# Side-chain choices in an antibody against inorganic diphosphatase

Our target is inorganic diphosphatase.

Target sequence: MENNTSQIDKYATQFIGKEVEIKIDRPLHSKHPKHGFVYEVNYGFVPDTKAPDGEEIDAYLLGVDMPVDTYKGKCIAVIHRLNDTDDKLIIVPTSSEDINDEEIKKATYFQEQFFISEIIRKTVE

Starting antibody Fv: VH: QVQLVQSGAEVKKPGSSVKVSCKASGYTFYSLAIHWVRQAPGQGLEWMGEIILAYGSLDYNQRFKGRVTITADESTSTAYMELSSLRSEDTAVYYCARDNMEDIPAMGIWGQGTLVTVSS VL: DIVMTQTPLSLSVTPGQPASISCRSSQSLTFSFGLILLHWYLQKPGQSPQLLIYEASNRASGVPDRFSGSGSGTDFTLKISRVEAEDVGVYYCMQSREVPRTFGQGTKLEIK

Structure prediction before any mutation:
């Protein structure tokens, strides 16, 4: 059952609803090393995990307005890219668990504008 | 696993052109840079250019004075490098390579190489 | 263009002994928030290059921990703590700080 988009996989959606510790390797306000766009949120990865490309699962940290090195927050959603192989976690502080899909879209637009993406809120069985 | 498989060796005359293909797996092709690097016999590595479809990015090494053209076909997951006005100095192995990750600009996956021989 | 200069160009090492390769750039390779856009590759005999170290000090997936990278600014070092027979080949540093991307001349490592 394949179409012209990536299949949704448990590797990322299993984290929805859970506390996740992430390491930030592209801090808020840093520049992308090739494209020059500025990271408008902290961006990083979940240590000791594996995405389909063999590297650690990437994550956006929303609701934190200063650059940080690490963060422990709650995964509230996954960005599923239909035209790419990797999903991205959406991690928020406890105070920001009610961030809605429109807010996620705005916060991640600086990078997601180049992809066809959807927001997943439910764990895939 | 991601693999880059290149077209076979070519023998060309001076003044002609060569087009080397580089076929990649699945969707890994769209968001990550595909580079072209060449290596003349007994020599080091020379970067020729790169393309990233997701960002509409295309960059060339100006040393080739507009002789290199890099393209890609997303529907077939294939990148191409065309080198025109060939000279004997263009005899080399031509590699395609893909960035390791979307935010790490380092070539982590390499094709097997394509020998292009330019002789009369 | 950023010029990358490697020393030595050739290195002959007894198995089990350490090796060290230097790479110097003509300009700083430091980018936003201290990111260092310097990478190391190994080309084993008859093979395509393979990534060893990215961003000066991070080992690529599957690379043994006897390989380490260090340095900043314009001066960088690749170290092999104990050379093994499988480490023979040509080592290249490469900068991705600007276009065109440029490689060092290569350092050929051989076993005595």
């Amino acid at each position: 059952m394949e179409n012209n988009t990536s299949q949704i996989d448990k590797y990322a959606t299993q984290f929805i609803g859970k506390e996740v510790e992430i390491k930030i390797d592209r801090p808020l306000h840093s520049k992308h090393p090739k494209h020059g766009f500025v990271y408008e949120v902290n961006y990083g990865f979940v240590p000791d995990t594996k995405a389909p490309d063999g590297e650690e699962i990437d994550a956006y940290l929303l609701g934190v307005d200063m650059p940080v090195d690490t963060y422990k927050g709650k995964c509230i959603a996954v960005i599923h890219r239909l035209n790419d192989t990797d999903d991205k976690l959406i991690i928020v502080p406890t105070s920001s668990e009610d961030i809605n899909d429109e807010e996620i879209k705005k916060a991640t637009y600086f990078q997601e504008q180049f992809f066809i993406s959807e927001i997943i809120r439910k764990t895939v069985e | 696993q991601v693999q880059l498989v290149q077209s076979g060796a070519e023998v060309k005359k001076p003044g002609s052109s060569v087009k080397v293909s580089c076929k990649a797996s699945g969707y890994t092709f769209y968001s990550l840079a595909i580079h072209w690097v060449r290596q003349a016999p007994g020599q080091g590595l020379e970067w020729m250019g790169e393309i990233i479809l997701a960002y509409g990015s295309l960059d060339y090494n100006q040393r080739f004075k507009g002789r290199v053209t890099i393209t890609a076909d997303e529907s077939t997951s294939t990148a191409y490098m065309e080198l025109s006005s060939l000279r004997s100095e263009d005899t080399a192995v031509y590699y395609c390579a893909r960035d390791n990750m979307e935010d790490i600009p380092a070539m982590g996956i390499w094709g097997q190489g394509t020998l292009v021989t330019v002789s009369s | 263009d950023i010029v990358m200069t490697q020393t030595p160009l050739s290195l002959s090492v007894t198995p089990g002994q350490p090796a060290s390769i230097s790479c110097r750039s003509s300009q700083s390779l430091t980018f936003s928030f201290g990111l260092i856009l310097l990478h190391w590759y190994l080309q084993k005999p008859g093979q395509s290059p393979q990534l060893l170290i990215y961003e000066a000090s991070n080992r690529a997936s599957g690379v043994p921990d006897r390989f380490s990278g260090s340095g900043s600014g314009t001066d960088f070092t690749l170290k092999i703590s104990r050379v093994e027979a499988e480490d023979v080949g040509v080592y290249y540093c490469m900068q991705s700080r600007e276009v065109p991307r440029t490689f060092g001349q290569g350092t050929k490592l051989e076993i005595k």

Every structure and every effect on binding here is computed, a model's judgment of the interface rather than a measurement.

## Step 1. H:Asp103 and L:Phe31

We begin with H:Asp103→Phe and L:Phe31→Trp, and the pair ranks worse than the start. H: and L: mark the antibody's heavy and light chains, each numbered sequentially; unprefixed residues are the target's.

H:Asp103 forms a salt bridge with target Arg26, while L:Phe31 rests against Lys31, His32 and Pro33. With both enlarged, the model cannot place the antibody reliably, so we cannot apportion blame. The start remains the running best.

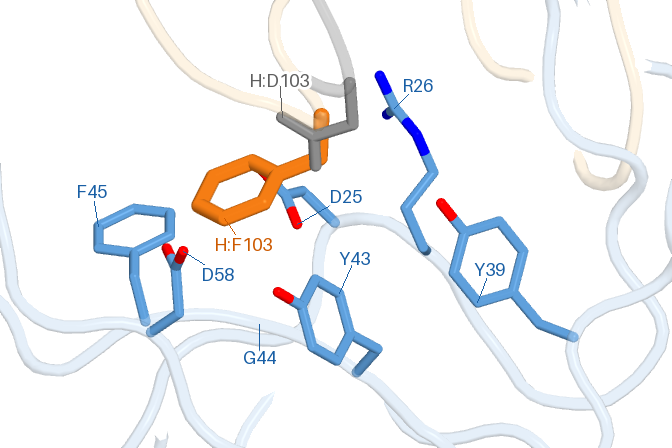
H:Asp103→Phe near target Asp25, Arg26 and Tyr43, with the old side chain gray, the new one orange and target residues blue. Here and below, any dashes link polar atoms that lie close in one sampled model; some don't hold up in repeat predictions, and the text doesn't count them.

## Step 2. H:Leu32

H:Leu32→Lys, in CDR-H1, is predicted to be helpful. The leucine has no steady partner, whereas lysine forms a salt bridge with target Asp86. A few contacts shift elsewhere, but the likely benefit is a positive charge beside an acidic loop. This becomes the running best.

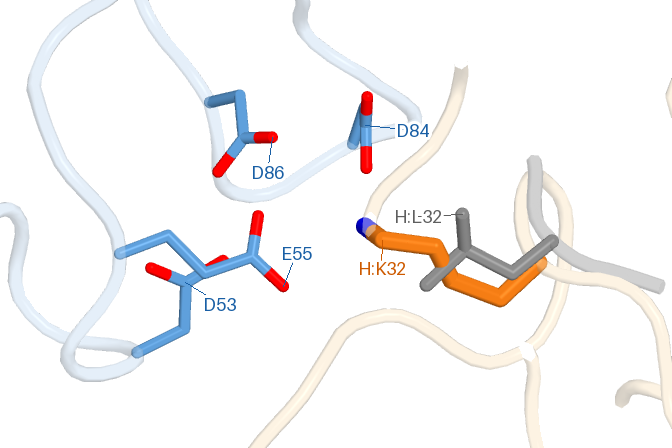
H:Leu32→Lys with target Asp53, Glu55, Asp84 and Asp86.

## Step 3. L:Phe33

With L:Phe33→Leu, the modelled interaction gets much weaker. This CDR-L1 ring lies against target Pro27, His29, Ser30 and Pro67, and the variant has no dependable pose. Leucine is still hydrophobic, so the ring's broad, flat shape probably matters. We keep phenylalanine.

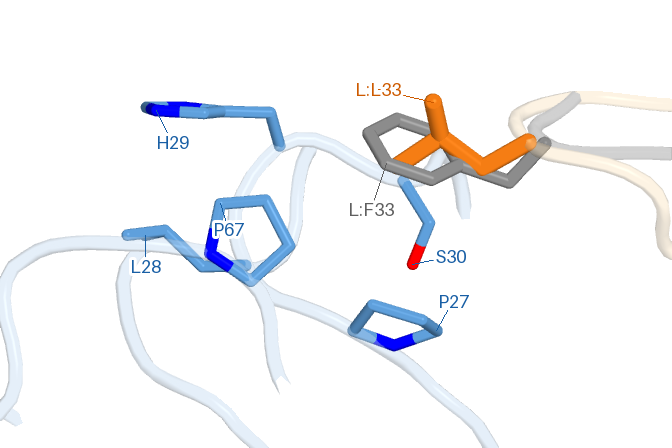
L:Phe33→Leu beside target Pro27, His29, Ser30 and Pro67.

## Step 4. H:Thr28 and L:Phe33

Now take H:Thr28→Gln with L:Phe33→Asn, which comes out far behind in the prediction. H:Thr28 touches target Asp84 and Thr85, hydrogen bonding to the latter's backbone. The new contacts are too uncertain to read. Losing the L:Phe33 ring could suffice, as in step 3, though glutamine may contribute. We keep neither.

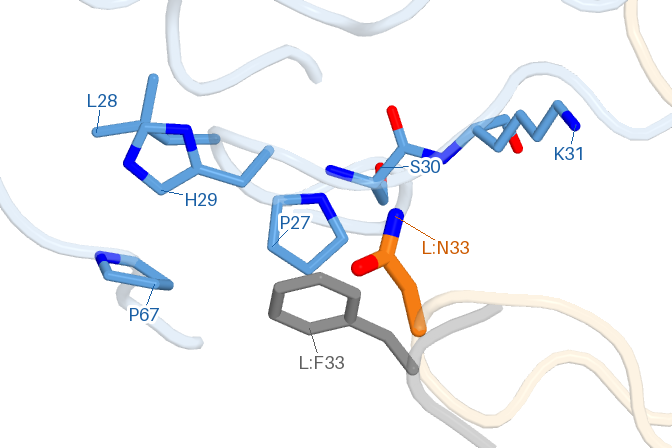
L:Phe33→Asn, overlaid on the earlier design's pose, with target Pro27, His29, Ser30 and Pro67.

## Step 5. L:Phe31

L:Phe31→Ile is strongly disfavored by the calculation. Phenylalanine covers target Lys31, His32 and Pro33; with isoleucine, the model settles on no convincing arrangement. A shorter, branched side chain presumably cannot span that stretch, and the ring stays.

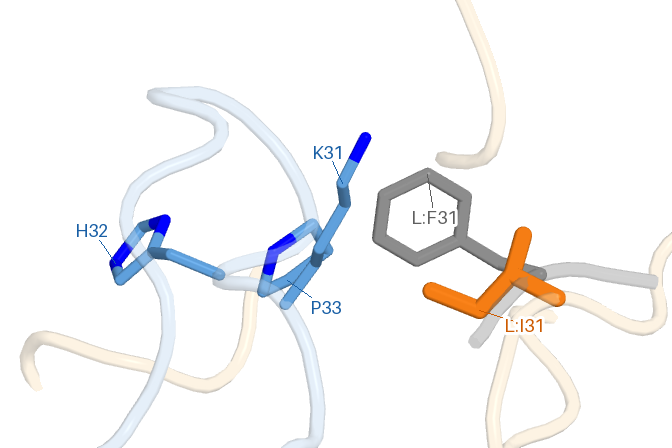
L:Phe31→Ile with target Lys31, His32 and Pro33.

## Step 6. H:Ile52 and H:Met101

Together, H:Ile52→Val and H:Met101→Lys rank better. Valine keeps the contact with target His35 but gives up Lys34. Lysine lies along Glu55, as methionine does, and adds a salt bridge to Asp58. Elsewhere, H:Tyr27 meets Asp53 and H:Glu102 hydrogen bonds to Tyr43. The new charge pair is a plausible explanation, but neither substitution is tested alone. Both go forward.

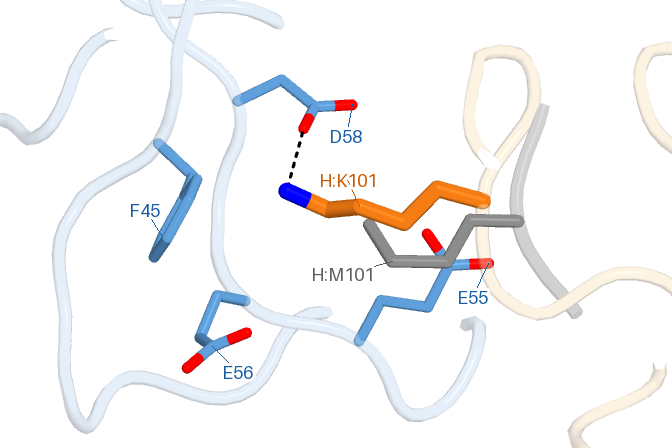
H:Met101→Lys among target Phe45, Glu55, Glu56 and Asp58.

## Step 7. H:Lys101 and H:Pro105

Next come H:Lys101→Asp and H:Pro105→Gln, which rank far worse than the running best. No trustworthy pose emerges, so we reason from the old contacts. Aspartate would face target Glu55 and Asp58 with a like charge, and glutamine replaces a rigid residue that sits against Pro33. Either could hurt, and both are dropped.

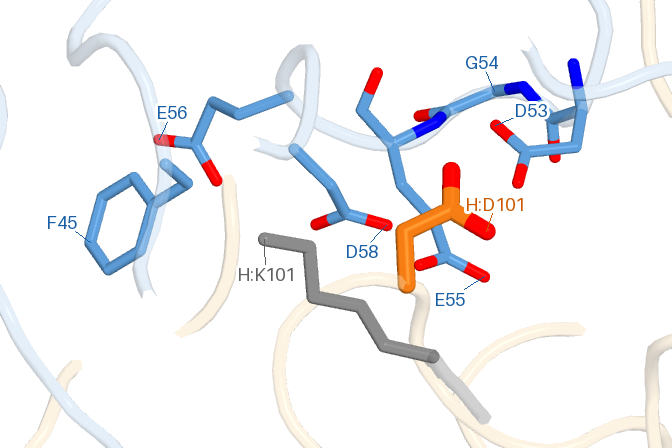
H:Lys101→Asp, overlaid on the earlier design's pose, near target Glu55, Glu56 and Asp58.

## Step 8. H:Tyr55 and L:Phe31

Combining H:Tyr55→Thr with L:Phe31→Asn is predicted to be very harmful. H:Tyr55, in CDR-H2, nestles among target His35, Phe37, Phe114 and Phe115, while L:Phe31 covers Lys31 through Pro33. Small polar side chains probably fill neither site, although the variant's placement is too uncertain to tell. Both rings stay.

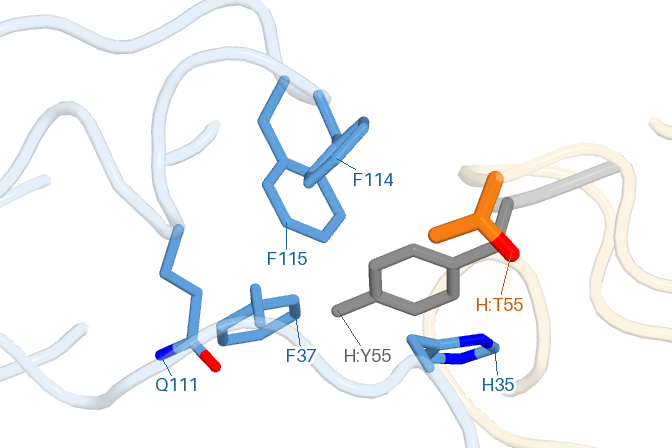
H:Tyr55→Thr with target His35, Phe37, Phe114 and Phe115.

## Step 9. H:Tyr55 and H:Asp103

H:Tyr55→Leu with H:Asp103→Leu comes out far behind. H:Leu55 still reaches target His35 and Phe114 but misses Phe37 and Phe115. H:Leu103 leaves Arg26 for His32, and H:Lys101 loses its hold on Glu55 and Asp58. With losses this widespread, we cannot single out either substitution. We discard the pair.

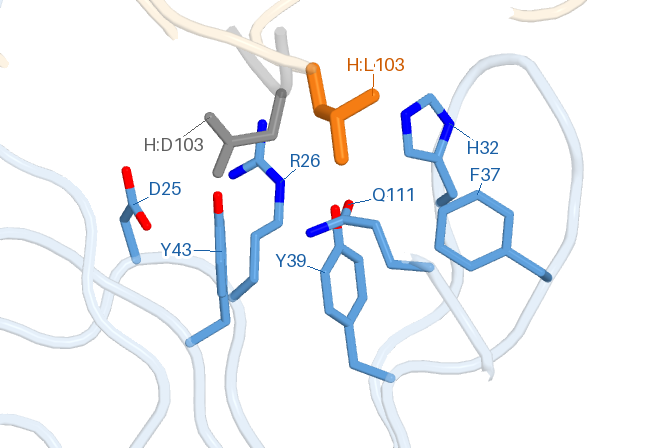
H:Asp103→Leu near target Asp25, Arg26, His32 and Tyr43.

## Step 10. H:Tyr55

On its own, H:Tyr55→Phe is predicted to be harmless, ranking about level with the running best. The ring retains target His35, Phe37, Phe114 and Phe115, suggesting that the hydroxyl is dispensable. Contacts gained elsewhere bring no clear advantage, so we continue with tyrosine.

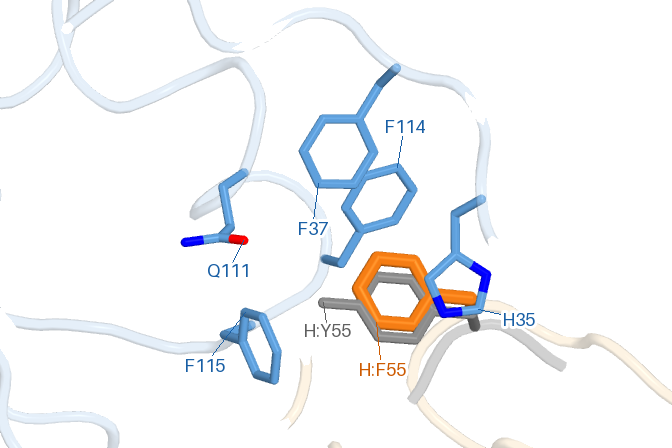
H:Tyr55→Phe among target His35, Phe37, Phe114 and Phe115.

## Step 11. H:Val52 and H:Asp103

With H:Val52→Thr and H:Asp103→Ser, the modelled interaction gets stronger. Threonine touches target His35 just as valine does. Serine gives up the salt bridge to Arg26, but still rests against it and keeps the backbone hydrogen bond. It also removes a negative charge near Asp25.

Nearby, H:Lys101 gains a salt bridge to Glu56, and H:Glu102 a hydrogen bond to Gln111. Reduced repulsion may help, but the result belongs to the pair, and we carry both forward.

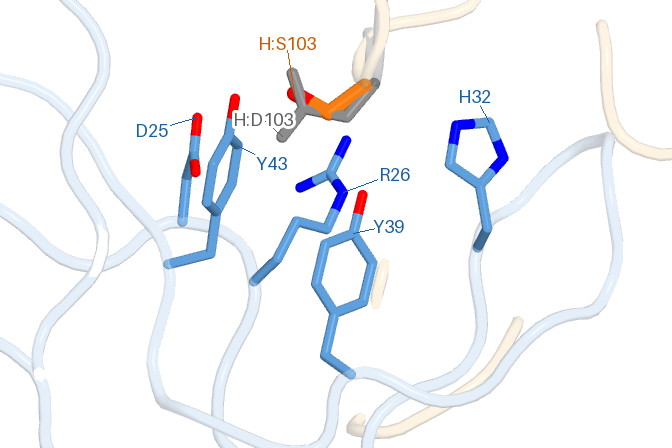
H:Asp103→Ser beside target Asp25, Arg26 and His32.

## Step 12. L:Phe31

We return to L:Phe31→Ile in this newer background, and it again ranks far worse. This time we can inspect the contacts. Isoleucine keeps target Pro33 but loses Lys31 and His32, and neighboring L:Ser32 loses its hydrogen bond to the Lys31 backbone. The ring, which we retain, seems to help position its neighbor too.

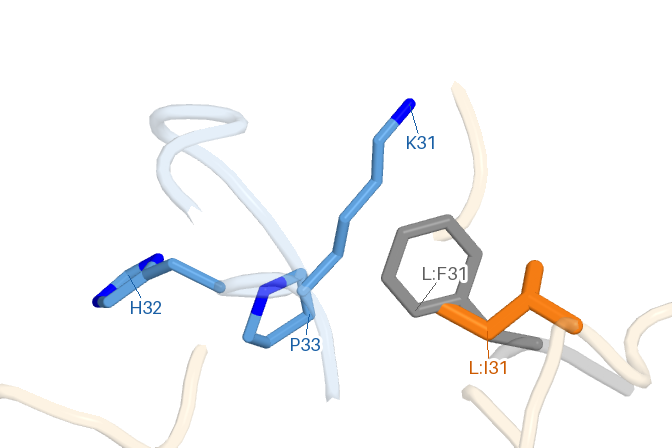
L:Phe31→Ile alongside target Lys31, His32 and Pro33.

## Step 13. H:Asp59 and L:Leu37

The pair H:Asp59→Glu and L:Leu37→Ile is disfavored by the calculation. In the running best, H:Asp59 forms a salt bridge with target Lys34; the longer glutamate finds no stable partner, although H:Asp99 picks up that lysine. Isoleucine only grazes Pro33, where leucine sits firmly. Length and branching may matter even when chemistry is conserved. Neither is kept.

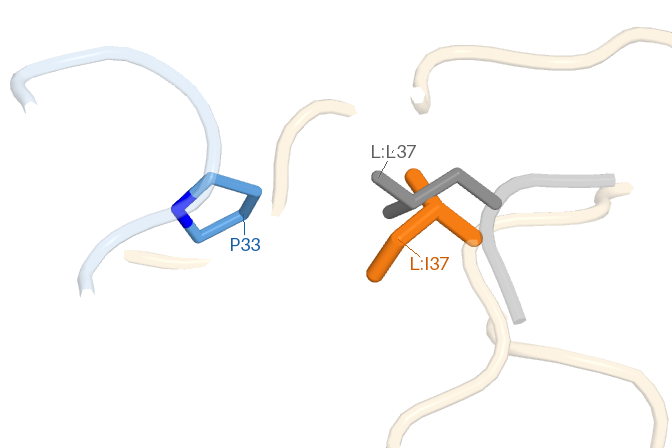
L:Leu37→Ile next to target Pro33.

## Step 14. H:Asn100

H:Asn100→Leu, in CDR-H3, comes out ahead in the prediction. Asparagine hardly reaches target Glu55, while leucine lies against it. Remember that glutamate has a nonpolar stem beneath its charge. Covering that stem may outweigh the loss of the salt bridge from H:Lys101 to Glu56 and of H:Ser103's packing against Arg26. Leucine joins the running best.

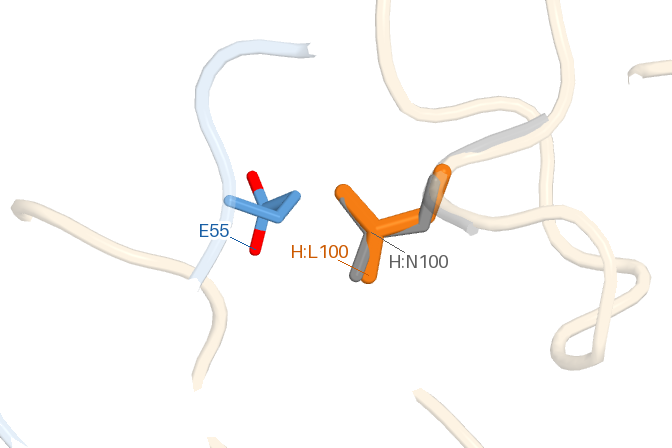
H:Asn100→Leu next to target Glu55.

## Step 15. H:Lys101 and L:Phe33

With H:Lys101→Tyr and L:Phe33→Tyr, the modelled interaction gets much weaker. H:Tyr101 stays against target Glu55 and hydrogen bonds to Glu56, but the Asp58 salt bridge is gone. L:Tyr33 keeps His29 and Ser30 while losing Pro27 and Pro67, perhaps because its hydroxyl fits poorly there. Either loss could matter, and we adopt neither substitution.

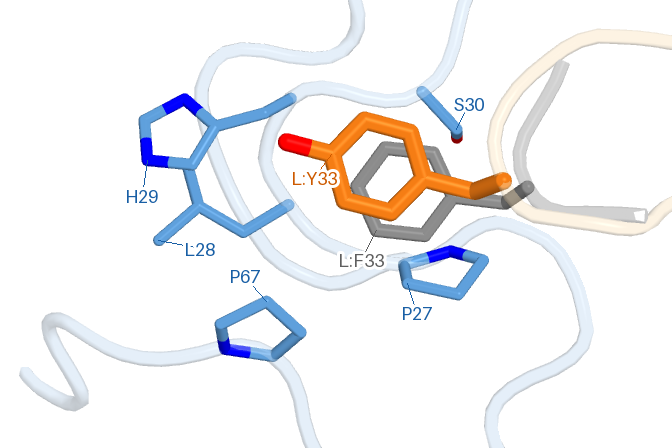
L:Phe33→Tyr with target Pro27, His29, Ser30 and Pro67.

## Step 16. H:Tyr27 and H:Tyr55

H:Tyr27→Asn with H:Tyr55→Phe ranks about the same. H:Tyr27 merely brushes target Pro52 and Thr85; asparagine settles against Thr85 and hydrogen bonds to it through its own backbone. Phenylalanine again preserves the aromatic contacts. The added bond brings no evident gain, and the running best stands.

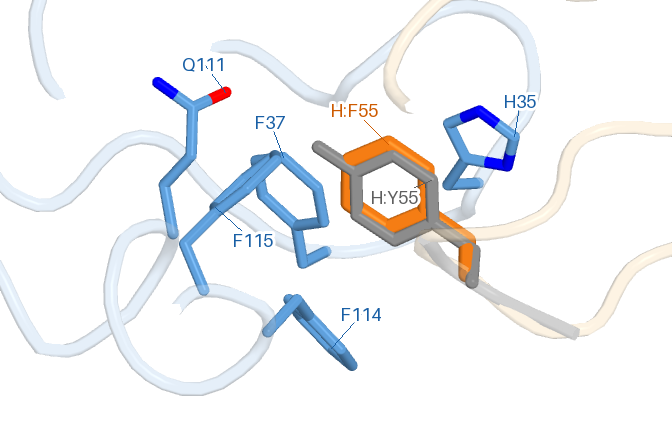
H:Tyr55→Phe with target His35, Phe37, Gln111, Phe114 and Phe115.

## Step 17. H:Glu102 and H:Ser103

H:Glu102→Ala with H:Ser103→Val is predicted to be very harmful. Alanine keeps a backbone hydrogen bond to target His32, but forfeits the salt bridges to Arg81 and Lys88 and the hydrogen bond to Gln111. Valine adds contact with Arg26 and Tyr43. The missing carboxylate is the likelier cause, though it is not isolated. We leave both behind.

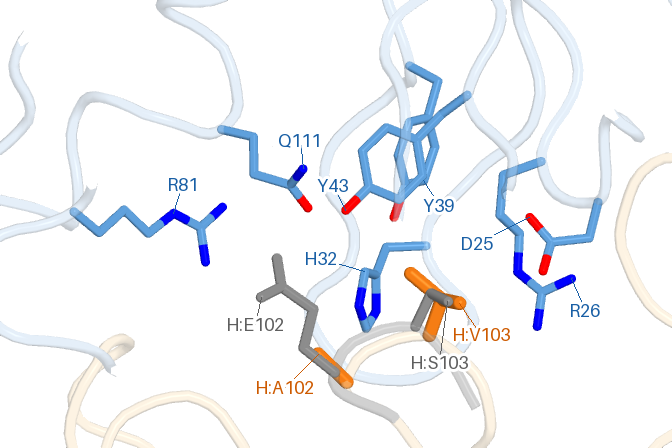
H:Glu102→Ala and H:Ser103→Val with target Arg26, His32, Tyr43, Arg81 and Gln111.

## What the predictions favor

The best design overall is that of step 14, which ranks far better than the start and has a confidently predicted interface. Relative to the start, it carries H:Leu32→Lys, H:Ile52→Thr, H:Asn100→Leu, H:Met101→Lys and H:Asp103→Ser.

Final sequence: VH: QVQLVQSGAEVKKPGSSVKVSCKASGYTFYSKAIHWVRQAPGQGLEWMGEITLAYGSLDYNQRFKGRVTITADESTSTAYMELSSLRSEDTAVYYCARDLKESIPAMGIWGQGTLVTVSS VL: DIVMTQTPLSLSVTPGQPASISCRSSQSLTFSFGLILLHWYLQKPGQSPQLLIYEASNRASGVPDRFSGSGSGTDFTLKISRVEAEDVGVYYCMQSREVPRTFGQGTKLEIK

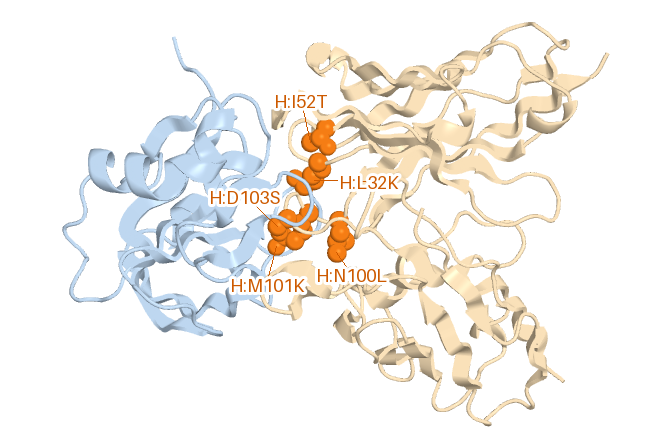
The final complex, with the target pale blue, the antibody pale orange and side chains that differ from the start as orange spheres.

So what does this target want? First, the predictions favor rings: L:Phe31 against target Lys31 through Pro33, L:Phe33 against Pro27 and Pro67, and either tyrosine or phenylalanine at H:55, beside Phe114 and Phe115.

Second, they favor locally matched charges. H:Lys32 meets Asp53 and Asp86, H:Lys101 meets Asp58, and H:Glu102 meets Arg81 and Lys88, although only the first is tested alone. The final model also pairs H:Glu50 and H:Asp99 with Lys34, and L:Glu55 with Arg26.

Third, they favor a close fit, with leucine at H:100 against Glu55 and, as a pair, small polar threonine at H:52 and serine at H:103.

They argue against swapping the three rings for aliphatic or small polar side chains. Less certainly, they also argue against removing the charges at H:101 and H:102 or putting hydrophobic bulk at H:103. And even substitutions that look conservative, such as tyrosine at L:33 or isoleucine at L:37, can cost modelled contacts with the target's prolines.